Reshaping an antibody interface with a DUF2442 protein

A tryptophan, with its broad indole ring, stood out among the proline, aliphatic residues and glutamates at one site on a DUF2442 domain-containing protein from Sphingobium. This protein was the target, and the binder was an antibody Fv, with its heavy and light chains each numbered sequentially. All structures and binding outcomes described here were predicted by computer, and none was measured.

Target sequence: MFVNARICDVTFAGRQVQFELADDRIVIVPLEWFPILALSPAGDREVYQIEDDGRAVVWPRLGERITVDGILLTRTPPGFGDCDG

Starting design: VH: QVQLQQSGPRLVRPSQTLSLTCAISGDSISSEFSYWSWIRQSPSRGLEWLGRTTVGFFPRNDYAVSVKSRITVNPDTSRNQFTLQLNSVTPEDTALYYCARSVVSTSEGVGFAFDYWGQGTLVTVSS VL: QSALTQPASVSGSPGQSITISCTGTSSDVGLLLGVNWYQQHPDKAPKVLLYEVSKRPSGVSSRFSGSKSGNTASLTISGLQAEDQADYHCSSLAGGNYEVFGGGTKLTVL

Predicted structure:
Amino acid sequence: MFVNARICDVTFAGRQVQFELADDRIVIVPLEWFPILALSPAGDREVYQIEDDGRAVVWPRLGERITVDGILLTRTPPGFGDCDG
Amino acid sequence: QVQLQQSGPRLVRPSQTLSLTCAISGDSISSEFSYWSWIRQSPSRGLEWLGRTTVGFFPRNDYAVSVKSRITVNPDTSRNQFTLQLNSVTPEDTALYYCARSVVSTSEGVGFAFDYWGQGTLVTVSS
Amino acid sequence: QSALTQPASVSGSPGQSITISCTGTSSDVGLLLGVNWYQQHPDKAPKVLLYEVSKRPSGVSSRFSGSKSGNTASLTISGLQAEDQADYHCSSLAGGNYEVFGGGTKLTVL
Repeated sequence: MFVNARICDVTFAGRQVQFELADDRIVIVPLEWFPILALSPAGDREVYQIEDDGRAVVWPRLGERITVDGILLTRTPPGFGDCDG
Repeated sequence: QVQLQQSGPRLVRPSQTLSLTCAISGDSISSEFSYWSWIRQSPSRGLEWLGRTTVGFFPRNDYAVSVKSRITVNPDTSRNQFTLQLNSVTPEDTALYYCARSVVSTSEGVGFAFDYWGQGTLVTVSS
Repeated sequence: QSALTQPASVSGSPGQSITISCTGTSSDVGLLLGVNWYQQHPDKAPKVLLYEVSKRPSGVSSRFSGSKSGNTASLTISGLQAEDQADYHCSSLAGGNYEVFGGGTKLTVL
């Protein structure tokens, strides 16, 4: 459920970006998911604004915008809900 | 040595779906930091980026606003290819269509620039 | 996202220098990563000429150089040669991970 998800903070560690949500979840994704961030110097990645009451993060100098729904939209692993009976 | 080989129909009727395939050799669609795009070219609009896909743990698609409601780009890792589907075409979709690769790397590649392109497929949308 | 603005055509004589402009906004050309430039000969796919404003891929002549001031990028071709006659395109990343191209510039070598 994404109804109350809001981003409170963004942290870069190695080749990962971490999004801390208001409900204490931490979403960790590869930096390479966001090519603009990956190509940018580390210092420029630290200059962001949290917008839309935590539903988006914007990097004005880089032109990147990442939504909370975008980072929480995960694909169900293919076909593995089946237990062999 | 990377090659992108396009295939698909060259004549499509209005209101139908345009479908093109881009087969990859000399590289893997799942290569790290690789992004796979469709771009079209027409005399009236020049080059126009349509959309892209990236394959990974969290696969992602980005689409141009102008076609976002009608476009799907699908990777097929088992066949090392990706496809374009453009629904509800009109004669304004007549263009030379390219697939292209970009590799995001701080030490290699050409940033977001497209370093390898398919041969191009001229698609005509006509009754 | 609006297309980037390029002159429709430019011309020059062999041995001279020419400059092709690419104008956008602070949301595309003005962004940190700037623009890419492509050369396209007739009946061929575009080829990367410059990326990230001024970086030159291996195998591209140093006669091609790039710069940016504000929201306008420039491609300069020095020592103009007959084989430089081609179409030249700029492109930029834009907000939301979109890409935009310029309208293209036809270079004629007189």

In the starting model, heavy F58 and R60 lay against the tryptophan, target W33, while heavy Y35, V104 and F112 gathered around target P35. Light-chain leucines covered target I36, L39 and L62. Each trial altered the running best, which at first was this design.

Trial 1 changed P to L at heavy position 59 and L to Y at light position 33. The proline had grazed target W33 and R75, and the leucine had rested on target I36 and L39. Predicted binding was about the same, and the starting design stayed. Neither new side chain could be placed with confidence, so no structural explanation was available.

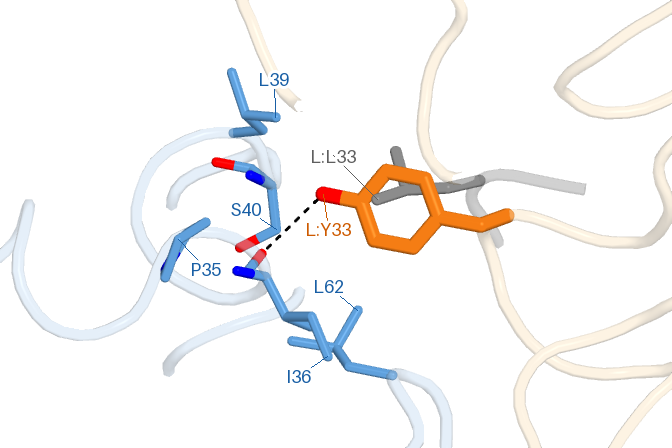
L to Y at light position 33 is shown near target I36 and L39, with the old side chain gray, the new one orange and target residues blue. Dashes in these pictures mark polar contacts in a single prediction; the discussion ignores those that don't recur across predictions.

Trial 2 combined N to Y at heavy position 61 with L to Q at light position 93. The asparagine had made no consistent contact, whereas the leucine had touched target I36. The pair performed much like the running best in silico and was set aside. Neither new residue held steadily to the target, although heavy F57 settled against target W33, possibly offsetting the lost packing.

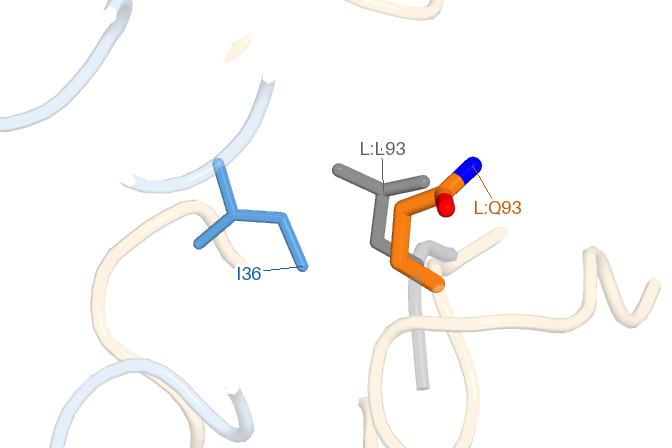
L to Q at light position 93 is shown with target I36.

Trial 3 changed L to R at light position 31, which had lain against target L62 and G63. The modelled interaction held level, and the change was not kept. Arginine packed against target L62 and hydrogen-bonded to its backbone. Meanwhile heavy V104 exchanged target L39 for target E32, and heavy F58 left target T74, so gains and losses may have cancelled.

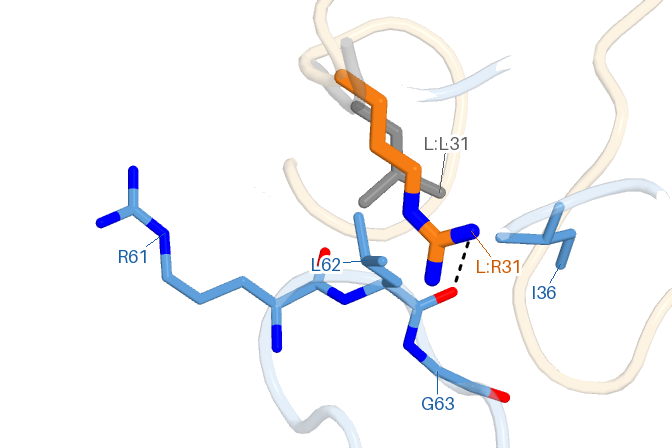
L to R at light position 31 is shown by target L62 and G63, with the old binder overlaid on the new pose.

Trial 4 changed F to G at heavy position 57, where the ring had only brushed target W33. This design was predicted to bind far better and became the running best. Glycine itself scarcely reached target W33 and T74, but the binder shifted. Heavy E32 now packed against and hydrogen-bonded to target W33, and heavy F33 reached target P30, while heavy V104 lost target L39 and light L31 lost target L62 and G63. Removing a bulky ring, or making the loop more flexible, probably let other residues sit more favorably.

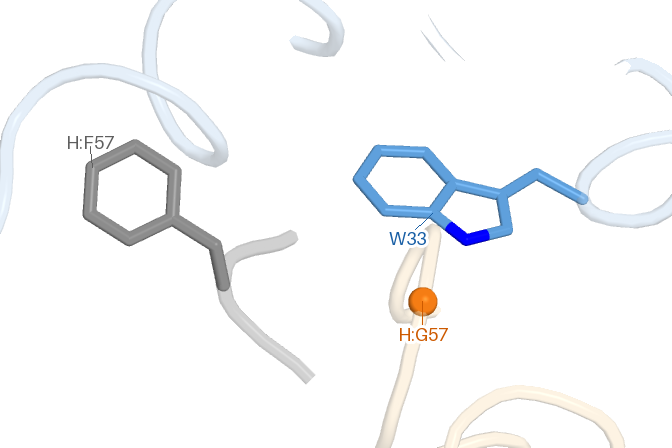
F to G at heavy position 57 is shown by target W33, with the old binder overlaid on the new pose.

Trial 5 changed V to H at heavy position 104, whose valine now leaned on target E32. The modelled interface deteriorated, and valine was retained. Histidine touched the same glutamate and gained no other partner. The contacts did not explain the decline, though a polar ring may have been costly to bury there.

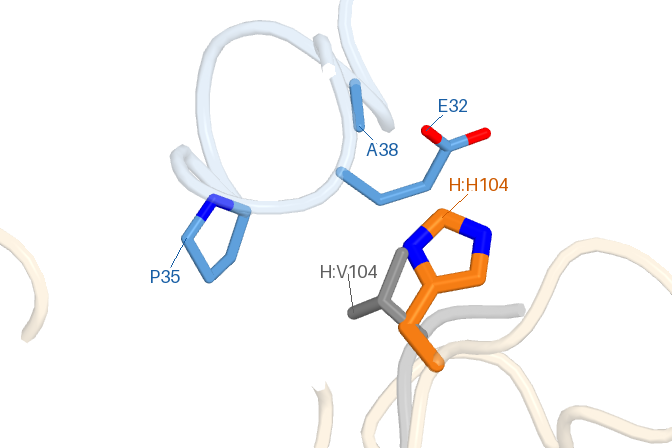
V to H at heavy position 104 is shown with target E32, P35 and A38.

Trial 6 changed L to W at light position 93, which in the running best nestled against target P35, I36 and L39. The variant underperformed in silico and was dropped. Tryptophan kept only target I36. Heavy P59 and light L31 picked up contacts, but heavy E32 lost target W33, and a salt bridge between heavy R60 and target E64 broke. The large ring may have nudged the binder away from these polar partners.

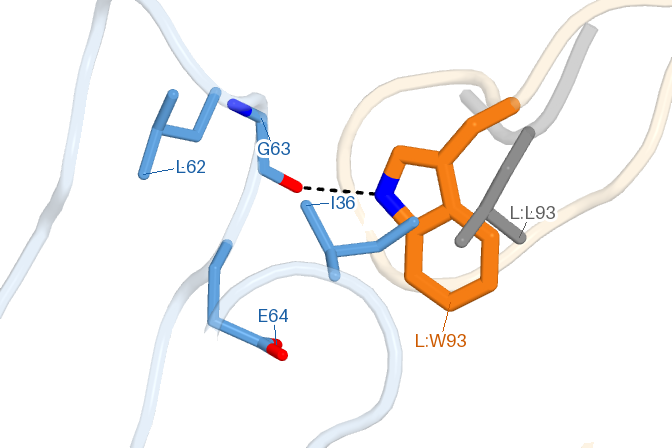
L to W at light position 93 is shown near target I36 and E64, with the old binder overlaid on the new pose.

Trial 7 paired E to I at heavy position 32 with S to D at light position 54. The glutamate had packed against and hydrogen-bonded to target W33, while the serine had no lasting contact. The pair was computed to be unfavorable and was discarded. Isoleucine merely skimmed target E32, the aspartate found no partner, and added packing by heavy P59 and F112 did not compensate. An isoleucine side chain cannot accept a hydrogen bond, which was a likely cause, although the changes were not separated.

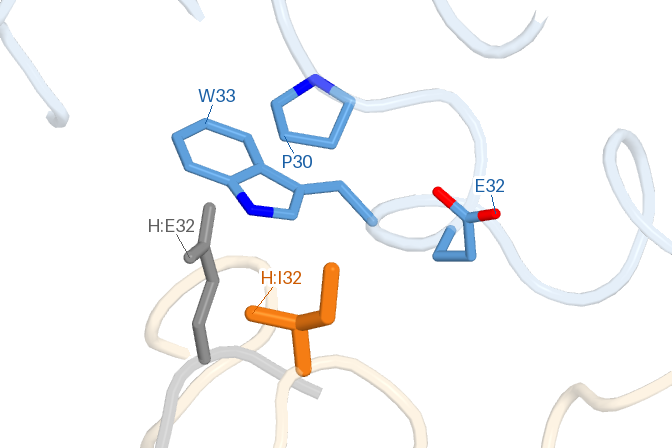
E to I at heavy position 32 is shown with target P30, E32 and W33.

Trial 8 changed R to Y at heavy position 60, the salt-bridge partner of target E64. The modelled interaction got weaker, so arginine stayed. Tyrosine made no stable contact and the binder moved, parting heavy E32 from target W33 and light L93 from target P35, despite gains at heavy P59 and light L31. The charge pair apparently helped to orient the binder.

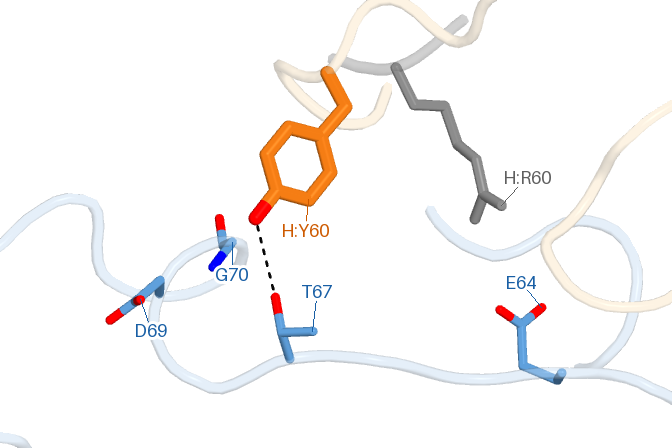
R to Y at heavy position 60 is shown with target E64, T67, D69 and G70.

Trial 9 changed V to L at heavy position 104 and L to T at light position 33. The valine had touched target E32, and the leucine target I36, L39 and S40. The modelled interface improved, and both changes entered the running best. Heavy L104 spanned target E32, P35 and L39, light T33 kept only target L39, and heavy F112 reached that residue too. Fuller coverage of this nonpolar patch by the heavy chain was a plausible reason, but neither change was tested alone.

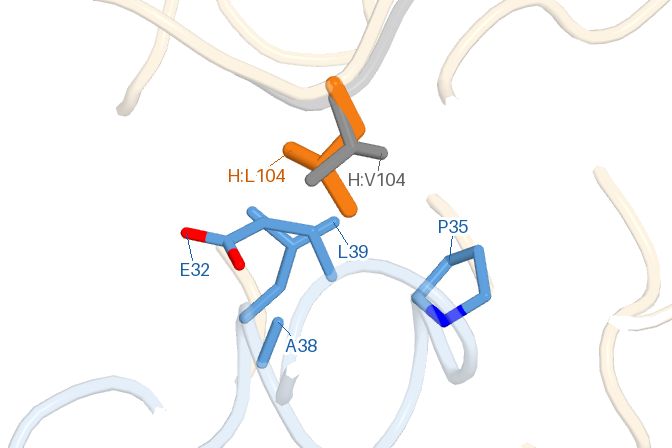
V to L at heavy position 104 is shown with target E32, P35, A38 and L39.

Trial 10 changed F to I at heavy position 58, whose ring had sat among target W33, F34, I66, G70, I71 and T74. The variant was predicted to bind worse and was not adopted. Isoleucine retained target W33, F34 and I71 but missed the rest, while heavy T106 met target R15. Though still hydrophobic, the side chain seemed too small to fill this pocket.

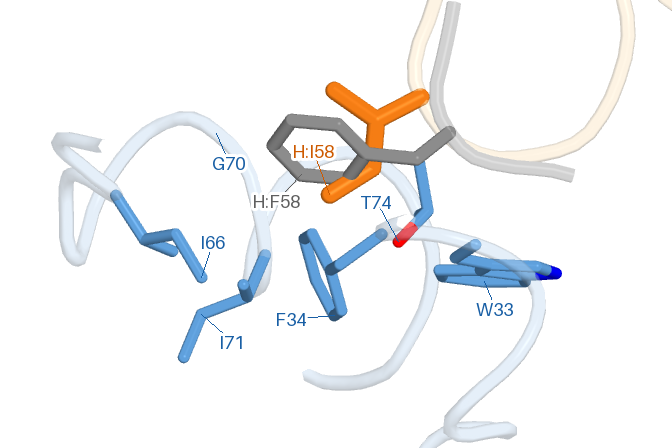
F to I at heavy position 58 is shown among target W33, F34, I66, G70, I71 and T74.

Trial 11 changed T to M at light position 33, which had rested on target L39. The change was computed to be roughly neutral, and threonine remained. Methionine touched the same leucine, and heavy Y35 gained a hydrogen bond to the backbone of target W33. This light-chain position appeared tolerant of quite different side chains.

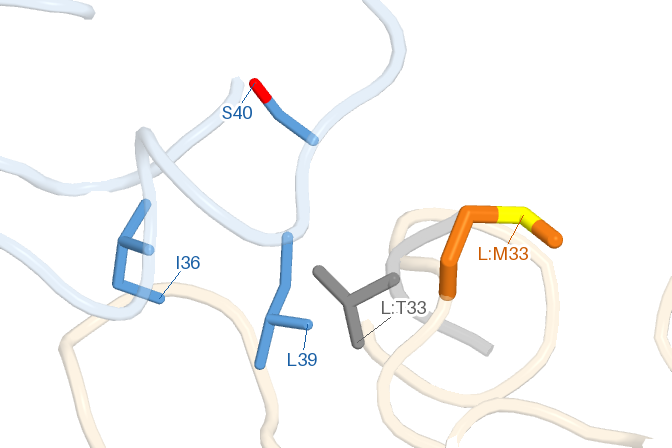
T to M at light position 33 is shown with target I36, L39 and S40.

Trial 12 combined G to Y at heavy position 57 with F to V at heavy position 112. The glycine had lain just within reach of target W33 and T74, and the phenylalanine had covered target P35 and L39. The modelled interface deteriorated sharply, and neither change was kept. Tyrosine pressed on target W33, valine held only target L39, and heavy T106 touched target R15. Restoring a ring may have undone the benefit of glycine, and the lost packing on target P35 may also have mattered.

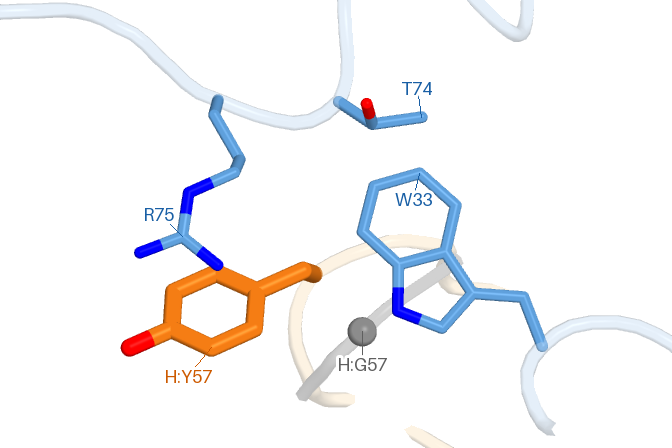
G to Y at heavy position 57 is shown with target W33, T74 and R75.

Trial 13 changed E to Y at heavy position 32 and L to N at heavy position 104. The glutamate had hydrogen-bonded to target W33, and the leucine had stretched across target E32, P35 and L39. In silico the design underperformed by a wide margin and was rejected. Tyrosine lay against target R75 instead, and heavy F58 also lost target W33. Asparagine touched only target E32, hydrogen-bonding to its backbone. Loosening the hold on the tryptophan and the nonpolar patch together probably accounted for the size of the drop.

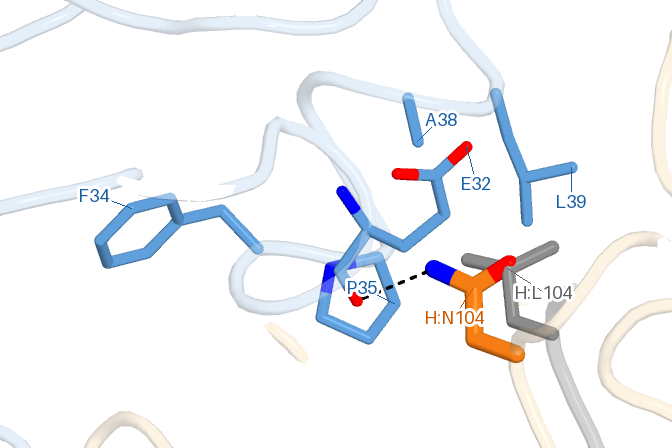
L to N at heavy position 104 is shown with target E32, P35 and L39.

Trial 14 changed L to W at heavy position 104, replacing the leucine that lay over target E32, P35 and L39. Predicted binding was worse, so leucine stayed. Tryptophan reached target E32, A38 and L39 but missed P35. Together with the histidine result, this suggested that a compact aliphatic side chain fitted beside the proline better than a rigid ring.

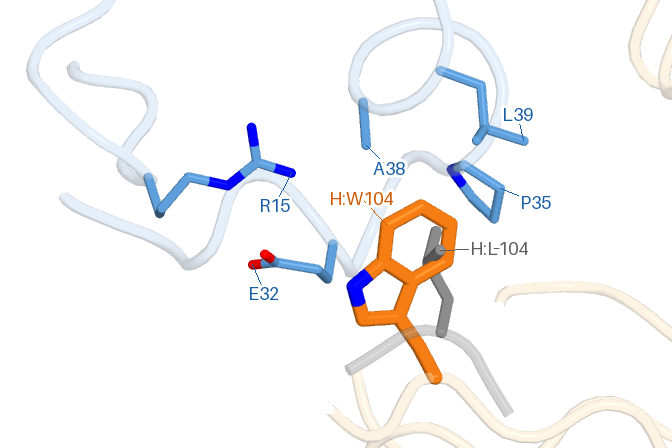
L to W at heavy position 104 is shown with target E32, P35, A38 and L39.

Trial 15 paired Y to W at heavy position 35 with G to H at heavy position 57. The tyrosine had packed against target P35 and hydrogen-bonded to the backbone of target E32, while the glycine had grazed target W33 and T74. The modelled interaction weakened, and the pair was dropped. Tryptophan kept the packing without the hydrogen bond, histidine leaned on target W33, and heavy F58 lost target T74. Either the missing bond or renewed bulk at heavy position 57 could have been responsible.

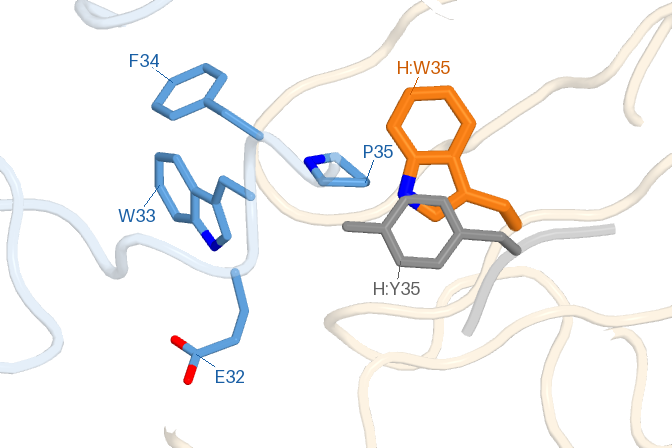
Y to W at heavy position 35 is shown with target E32, W33, F34 and P35.

Trial 16 changed F to K at heavy position 58, in the pocket formed by target W33, F34, I66, G70, I71 and T74. The change was computed to be highly unfavorable, and phenylalanine was retained. Lysine reached only target W33, F34 and G70, and heavy E32 stopped packing against target W33. New contacts from light V29 and N97 did not make up the difference. Placing a charge in nonpolar surroundings probably explained why lysine fared worse than isoleucine.

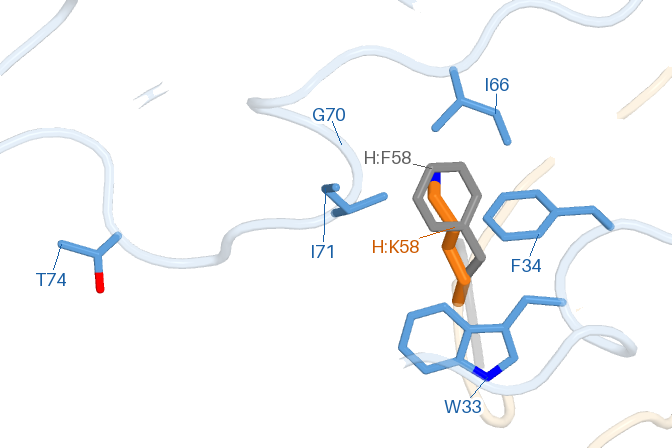
F to K at heavy position 58 is shown among target W33, F34, I66, G70, I71 and T74.

Trial 17 changed Y to F at heavy position 35 and R to G at heavy position 60. The tyrosine had engaged target P35 and the backbone of target E32, and the arginine had paired with target E64. The design was predicted to bind worse, leaving the running best in place. Phenylalanine still covered target P35 but lacked the hydroxyl for the hydrogen bond, and glycine made no steady contact. Heavy L104 and light N97 gained contacts, but heavy E32 lost target W33, as it had when tyrosine replaced the arginine. The lost polar links were the likely cost, in unknown shares.

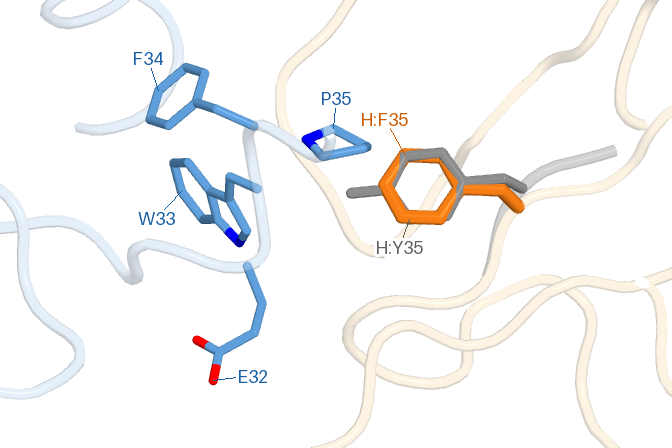
Y to F at heavy position 35 is shown with target E32, W33, F34 and P35.

Trial 18 combined L to N at heavy position 104 with G to Y at light position 96. The leucine had covered target E32, P35 and L39, and the glycine had formed a backbone-to-backbone hydrogen bond with target L62. The pair underperformed in silico and was not kept. Asparagine touched target E32 and P35 and bonded to the backbone of the former, but lost target L39. Tyrosine packed against target G63 and moved its backbone bond there. A hydrogen bond again seemed a poor exchange for leucine's packing, although the tyrosine may have contributed.

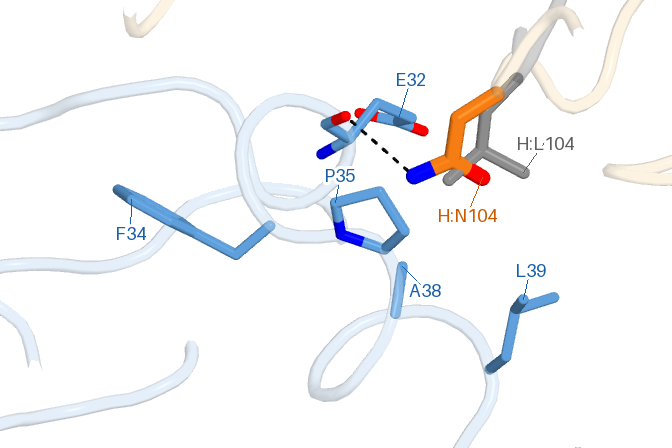
L to N at heavy position 104 is shown beside target E32, P35, A38 and L39.

The best design overall came from trial 9. It carried F to G at heavy position 57, V to L at heavy position 104 and L to T at light position 33. It was predicted to bind far better than the start, and its interface was modelled with confidence.

Final design: VH: QVQLQQSGPRLVRPSQTLSLTCAISGDSISSEFSYWSWIRQSPSRGLEWLGRTTVGGFPRNDYAVSVKSRITVNPDTSRNQFTLQLNSVTPEDTALYYCARSVLSTSEGVGFAFDYWGQGTLVTVSS VL: QSALTQPASVSGSPGQSITISCTGTSSDVGLLTGVNWYQQHPDKAPKVLLYEVSKRPSGVSSRFSGSKSGNTASLTISGLQAEDQADYHCSSLAGGNYEVFGGGTKLTVL

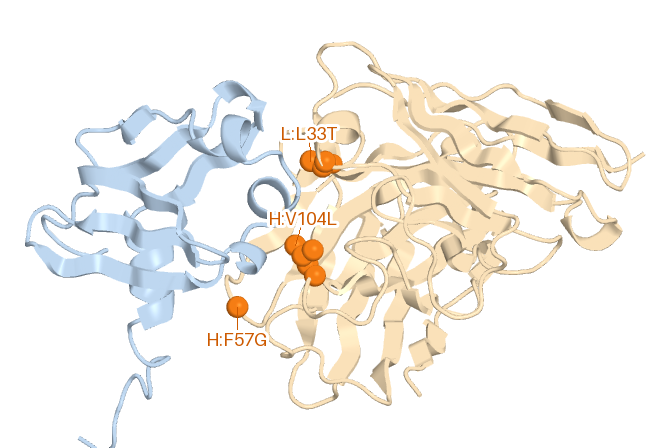
The final complex is shown with the target pale blue, the binder pale orange and the side chains that differ from the start as orange spheres.

Against this target, the predictions favored closely fitted hydrophobic side chains: phenylalanine at heavy position 58 for the pocket beside target W33, and heavy L104, heavy F112 and light L93 over the patch of target P35, I36 and L39. Around these they favored particular polar partners, namely heavy E32 for target W33, heavy Y35 for the backbone of target E32, and heavy R60 for target E64. Glycine at heavy position 57 gave the clearest predicted gain, while light position 33 accepted varied side chains. The predictions argued against rings at heavy positions 57 and 104, tryptophan at light position 93, and a smaller or charged residue at heavy position 58. Mostly on the evidence of paired changes, they also disfavored asparagine at heavy position 104 and removal of the polar partners.